# Tuning a minibinder against methionine--tRNA ligase

The target is bacterial methionine--tRNA ligase.

Target sequence, possibly a single domain: MAEVVAAEPVPKSKKLLKLTVSLGEEQRTMVAGIAEHYAPADLVGKKVVVVVNLEPAKLMGVESNGMVLAGSADGKLAVLTLDRDLPPGAKVR

Starting binder: MSIEEKVRLVLEEFERVERVARENGRIAVKSERLRFDVNGRIVDVEPEVERVAGEYLFWLRIWRGDVVIHEGVNTARNLGRFLREWLRAN

The predicted pose of the binder on its target:
């Protein structure tokens, strides 16, 4: 689990957000393809499920160290979260 | 079909859709959904490439029926890593 501490649009992209997320003692930047469904302000403070065991990448020139998971149906997208509050860095299985 | 073979097929589809997009000047190319049996459950895996401001980005969607249960954007290599671990867990 990660907590979104900052979010901003990615320049020249209508679909990507740059997120800064907290995993507890560590923060990471991740690029997420959720901008058509979330404004940056909607995300700050939200806890989301992330994949962390990925190689560092640059997407649209933005460093991405992990991946935010989402689901969708009927044209609606939602980020994955837990139904109970756990601290940032909690392991999801 | 083994987990490694499923991952290999998906990685091959990423290469194919990127090639089609480049050769035809397309903004987005979706693969046909690859249908897998995962421990008795049917899931569809959908690779896609999209060109954004001259750069090719990759999307992976995992479908169960008409619902995308997981989707994300990354490099093809990282999406393959995610899929391998997801298949191991399921």
């Amino acid at each position: 689990m990660a907590e979104v501490v900052a979010a901003e649009p990615v320049p020249k992209s209508k679909k990507l957000l740059k997120l800064t997320v907290s995993l507890g003692e560590e923060q990471r930047t991740m690029v997420a393809g959720i901008a058509e469904h979330y404004a940056p302000a909607d995300l700050v403070g939200k806890k989301v499920v992330v994949v962390v065991n990925l190689e560092p990448a640059k997407l649209m020139g933005v460093e991405s160290n992990g991946m935010v998971l989402a689901g969708s149906a009927d044209g609606k997208l939602a980020v994955l979260t837990l139904d109970r509050d756990l601290p940032p860095g909690a392991k999801v299985r | 079909m083994s987990i490694e073979e499923k991952v290999r097929l998906v990685l091959e589809e990423f290469e194919r859709v990127e090639r089609v997009a480049r050769e035809n000047g397309r903004i987005a190319v979706k693969s046909e959904r690859l249908r897998f049996d995962v421990n008795g459950r049917i899931v569809d895996v959908e690779p896609e490439v999209e060109r954004v401001a001259g750069e090719y980005l990759f999307w992976l969607r995992i479908w169960r029926g008409d619902v995308v249960i997981h989707e994300g954007v990354n490099t093809a290599r990282n999406l393959g890593r995610f899929l391998r671990e997801w298949l191991r867990a399921n």

All structures and binding outcomes here are computed predictions, not measurements.

## 1. E55I and F82R

Does a binder carrying E55I and F82R retain less affinity than its parent, the starting design?

Result: Yes, it is predicted to retain less. On binder strand 3, I55 still touches target M60 but cannot hydrogen-bond to its backbone as E55 does. On helix 2, R82 keeps F82's neighbors, target V51, M67 and L69, but brings charge to a hydrophobic patch. Either change could be responsible.

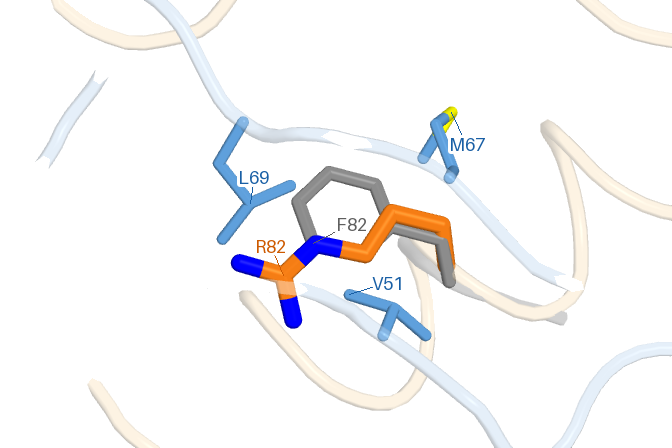
F82R beside target V51, M67 and L69, with the old side chain gray, the new one orange and target residues blue. Dashes in these pictures mark polar contacts in a single prediction; the text goes by what most predictions agree on, which may be fewer bonds.

## 2. H70A and E71Q

Is the H70A/E71Q variant affinity-enhancing, affinity-reducing or neutral?

Result: Affinity-enhancing in the prediction, so it becomes the parent. On binder strand 4, position 70 only grazes the target before and after. Q71 keeps E71's backbone pairing with target A70 and its hydrogen bond to target S72. These nearly unchanged contacts do not explain the gain.

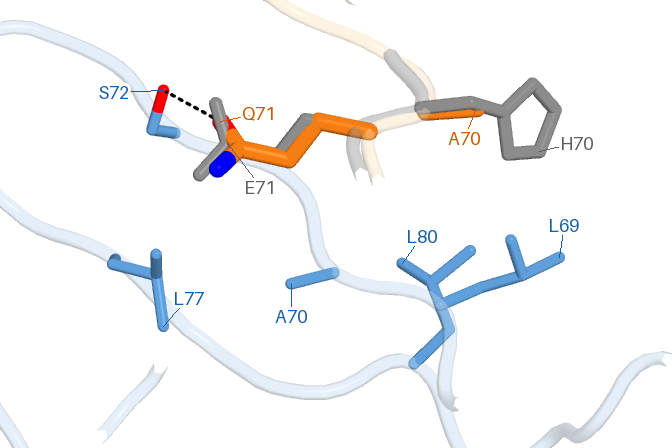
E71Q and H70A with target L69, A70, S72, L77 and L80.

## 3. E50A, N74M and T75K

Do E50A, N74M and T75K make the association less stable?

Result: Yes, it is predicted to be far less stable. No reliable pose emerges, so the new contacts are unknown. In the parent, E50 forms a salt bridge with target K15, N74 hydrogen-bonds to the target G66 backbone, and T75 makes little contact. Removing two polar anchors together is a plausible cause.

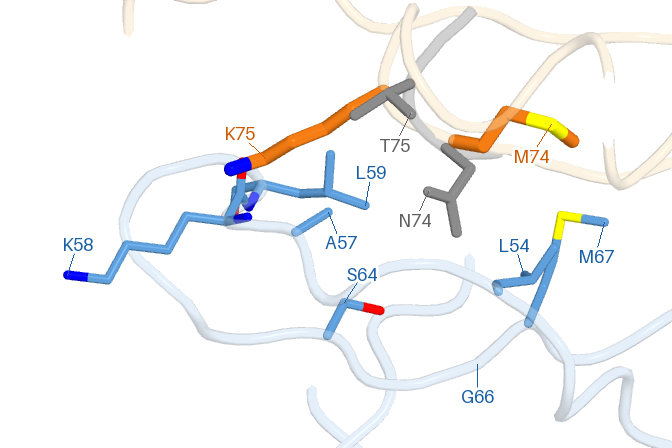
N74M and T75K, laid onto the parent's pose, near target A57, L59, G66 and M67.

## 4. V52M and N78W

Does combining V52M and N78W raise binding?

Result: It doesn't; predicted binding falls sharply. On binder strand 2, M52 reaches beyond target M60 to K15 and L16. On helix 2, W78 keeps N78's contacts with target L54 and E55 and adds V51, G66 and M67. However, binder N74 loses its bond to target G66, and binder L57 and W59 each lose a contact. The added bulk may displace its neighbors.

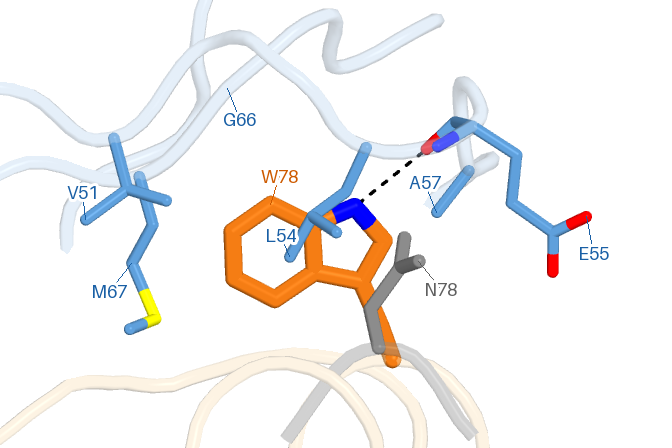
N78W among target V51, L54, E55, G66 and M67.

## 5. N78F

Is N78F an improvement or a regression over the parent?

Result: A large predicted regression. Binder N78 rests against target L54 and E55 and hydrogen-bonds to the E55 backbone. F78 gives these up for target V51, V52, N53, G66 and M67, while binder R81 loses its bond to the target N53 backbone. The new packing apparently cannot replace the polar interactions.

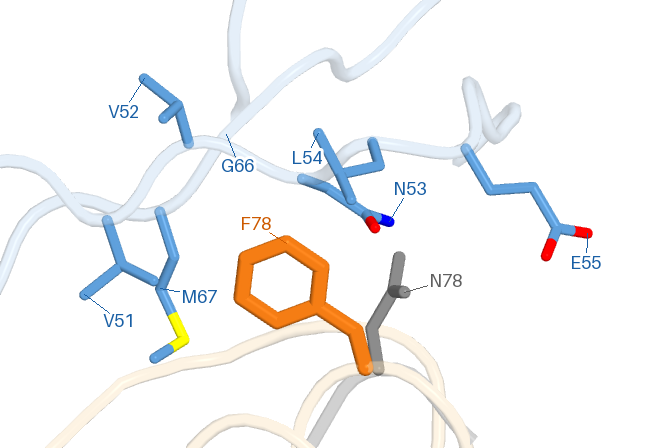
N78F with target V51 through E55, G66 and M67.

## 6. L57V, V73L and L79Q

Up, down or flat: how do L57V, V73L and L79Q affect binding?

Result: Flat, as modelled, so the parent stays. Shortening binder L57 on strand 3 leaves just a trace of its packing against target L16, L59 and M60. Binder L73 brushes several residues where V73 sat against target A32. Q79 keeps L79's contact with target M67, and binder R81 trades its bond to target N53 for a salt bridge with target E55. Gains and losses may be cancelling.

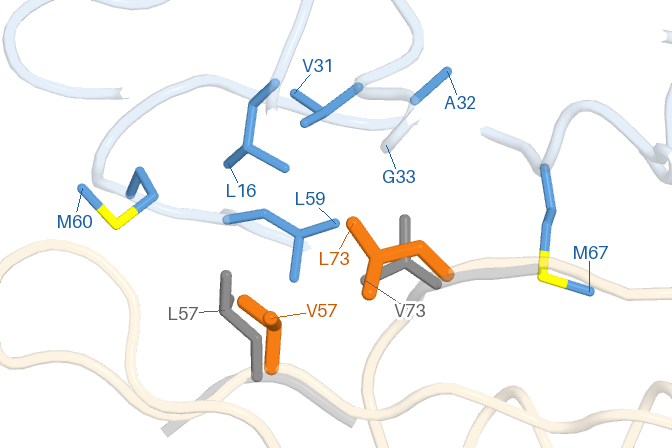
V73L and L57V near target L16, A32, L59 and M60.

## 7. N78I

Does the N78I variant retain less affinity than the parent?

Result: Yes, less is predicted. Binder I78 still lies against target L54 and E55, but the hydrogen bond to the E55 backbone disappears, as does binder N74's bond to target G66. All three replacements at 78 disturb nearby hydrogen bonds, suggesting that a compact, polar side chain fits best.

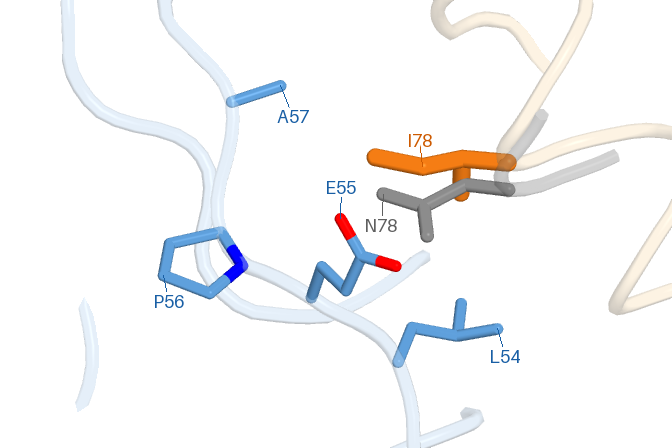
N78I beside target L54, E55, P56 and A57.

## 8. L79Q

Is L79Q alone affinity-enhancing, affinity-reducing or neutral?

Result: It is predicted to enhance affinity and is carried forward. Binder Q79 touches target M67 just as leucine does, but its helix 2 neighbor R81 gains a salt bridge with target E55, and binder N74 now packs against target M67. The benefit seems to come through these neighbors. It also suggests that L57V, V73L or both offset a gain in variant 6.

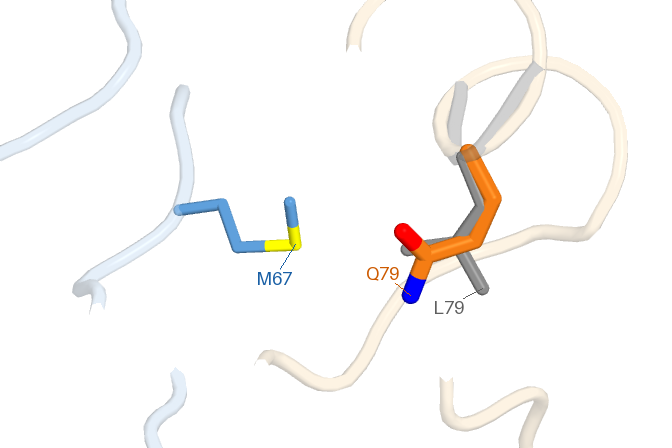
L79Q next to target M67.

## 9. A21L, V29R and E32A

Do A21L, V29R and E32A make the association less stable?

Result: No, the modelled association becomes more stable, making this the parent. Binder positions 21, on helix 1, and 32, on strand 1, have no consistent target contact before or after. R29 newly places a positive charge near target K15, which would normally repel it. The contacts offer no explanation for the improvement.

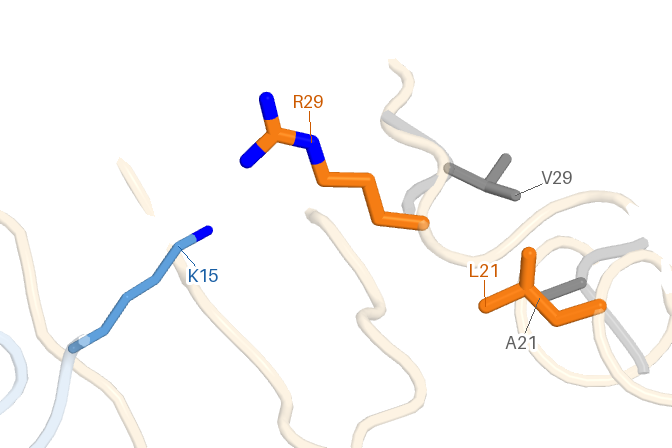
V29R and A21L, shown with target K15.

## 10. R29D, Q71R and F82Y

Do R29D, Q71R and F82Y together raise binding?

Result: They don't; computed binding drops steeply, even though D29 removes the like-charge pairing with target K15. Binder R71 keeps its backbone pairing with target A70 but abandons target S72, reaching to G33 and L77 instead. Y82 brings a hydroxyl to the hydrophobic patch of target V51, M67 and L69, and binder N74 loses contact with M67. No single cause can be isolated.

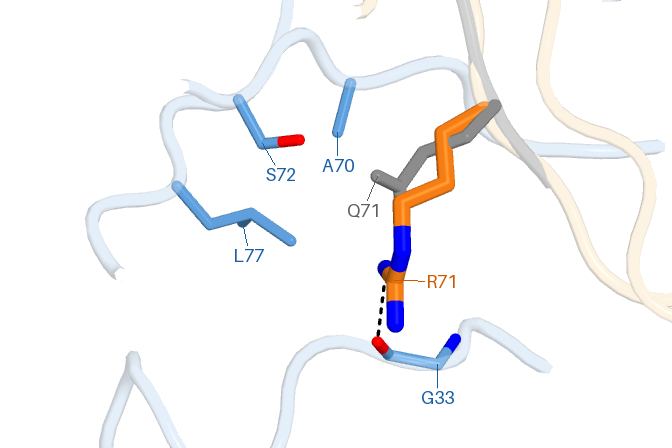
Q71R with target G33, A70, S72 and L77.

## 11. L21A and Q71E

Is restoring two starting residues, through L21A and Q71E, an improvement or a regression?

Result: A predicted regression. Binder position 21 remains without steady contact, while E71 stays paired with target A70 but lacks Q71's hydrogen bond to target S72. Glutamine may suit this site better, although E71 does make that bond in the starting design, and L21A could also contribute.

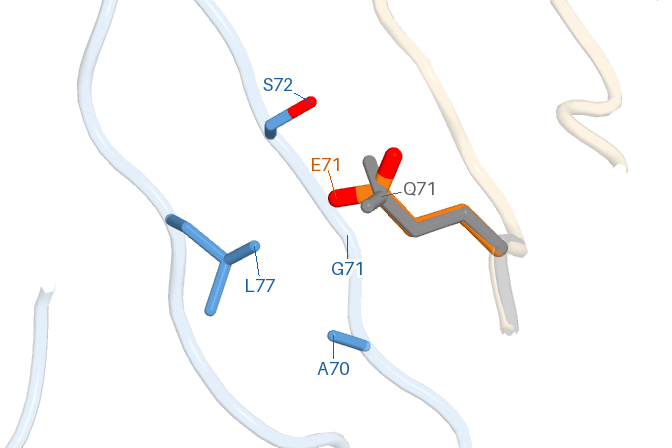
Q71E beside target A70, G71, S72 and L77.

## 12. D66G, A70V and A89S

Does binding go up, down or stay flat with D66G, A70V and A89S?

Result: Flat in the prediction, and the parent is kept. Binder positions 66, in a loop, and 89, ending helix 2, make no consistent target contact either way. Binder V70 packs against target L69 where alanine only skimmed the surface, with no evident net benefit.

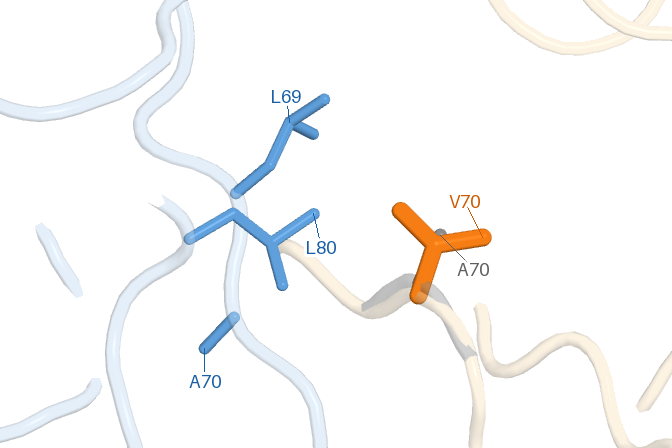
A70V near target L69, A70 and L80.

## 13. L57I and F82M

Does the L57I/F82M variant retain less affinity than the parent?

Result: Yes, it is expected to retain less. Binder I57 keeps target M60 but loses L16 and L59, while binder M82 keeps target V51 and M67 but loses L69. Both changes preserve hydrophobic character, so shape probably matters at one or both sites.

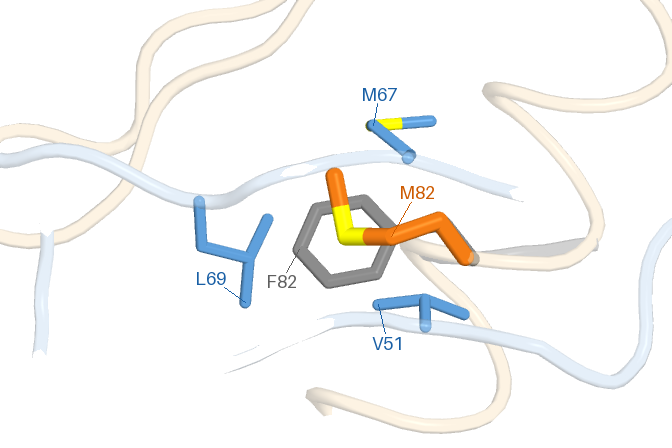
F82M against target V51, M67 and L69.

## 14. V67L

Is V67L affinity-enhancing, affinity-reducing or neutral?

Result: Neutral, by prediction, so it is not kept. On binder strand 4, V67 packs against target A73, whereas L67 only brushes target S72 and A73. This edge contact seems tolerant of the swap.

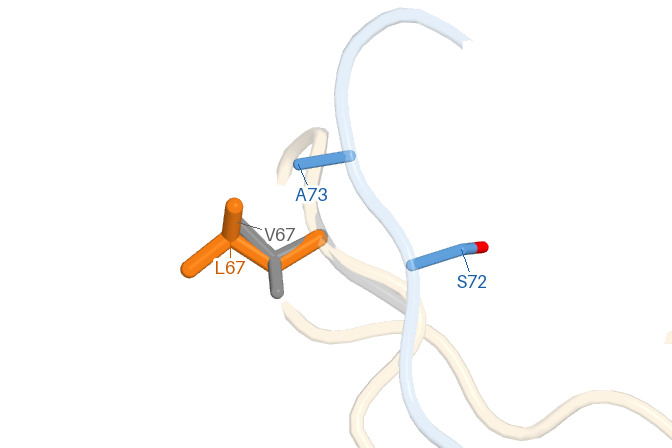
V67L beside target S72 and A73.

## 15. V52F and G72I

Do V52F and G72I make the association less stable?

Result: Yes, the computed association is much less stable. Binder F52 adds target K12 and S13 to its M60 contact. Binder I72 presses against target M67 and L69, where glycine made little contact. Meanwhile, binder Q71 loses its packing with target A70 and its bond to S72, and binder Q79 loses target M67. A side chain at 72 may wedge the interface open, though F52 could share the blame.

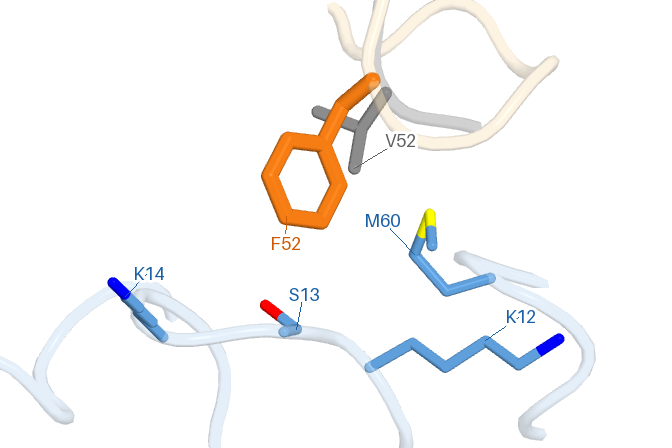
V52F with target K12, S13, K14 and M60.

## 16. G72V and N74L

Does pairing G72V with N74L raise binding?

Result: It doesn't; predicted binding is far lower, and the pose is too uncertain to read contacts from. Valine adds bulk where binder G72 lies near target M67 and V68. Leucine lacks the amide with which binder N74 presumably bonds to the target G66 backbone. Either could upset strand 4.

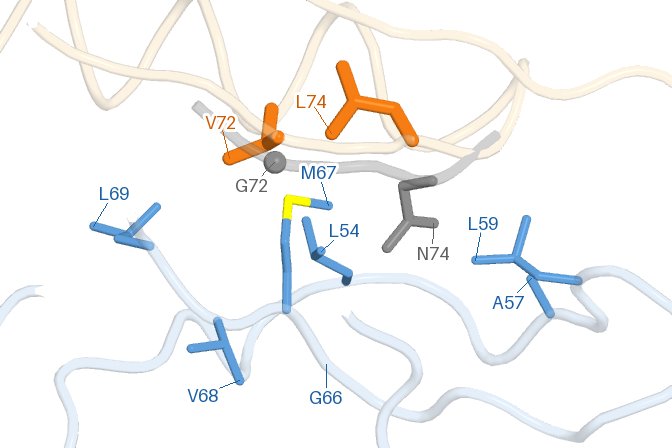
N74L and G72V near target G66, M67, V68 and L69.

## The final design

The best design is variant 9, which carries A21L, V29R, E32A, H70A, E71Q and L79Q. It has a confidently modelled interface and is predicted to bind far better than the start.

Final binder: MSIEEKVRLVLEEFERVERVLRENGRIARKSARLRFDVNGRIVDVEPEVERVAGEYLFWLRIWRGDVVIAQGVNTARNQGRFLREWLRAN

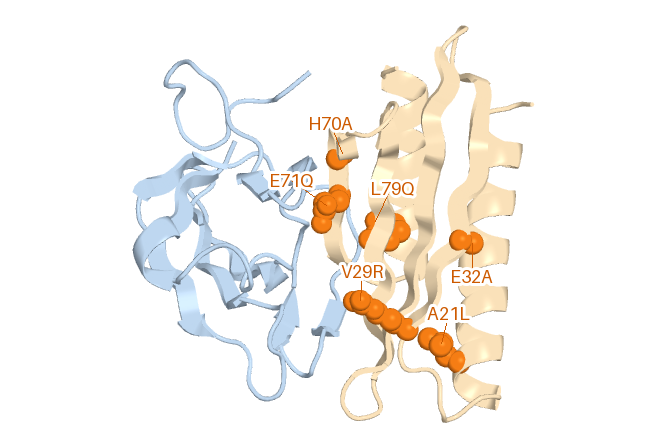
The final complex, with the target pale blue, the binder pale orange and side chains that differ from the start as orange spheres.

## What this target wants

The predictions favor a binder whose strand 4 pairs with the target backbone, V68 with target S72 and Q71 with target A70. They favor glycine at binder position 72 and asparagine at 74, facing target G66, although neither position is changed alone.

On binder helix 2, the clearest preferences are asparagine at 78, bonding to the target E55 backbone, and glutamine over leucine at 79. Binder R77 and R81 supply positive partners for target E55, while binder E50 pairs with target K15.

Hydrophobic packing comes from binder F82 against target V51, M67 and L69, and from binder V52, L57 and W59 around target L16 and M60. The predictions argue against hydrophobic replacements at 78 and, less directly, against extra bulk at 52 or 72 and swapping out F82. Added contacts repeatedly fail to help when existing hydrogen bonds are lost.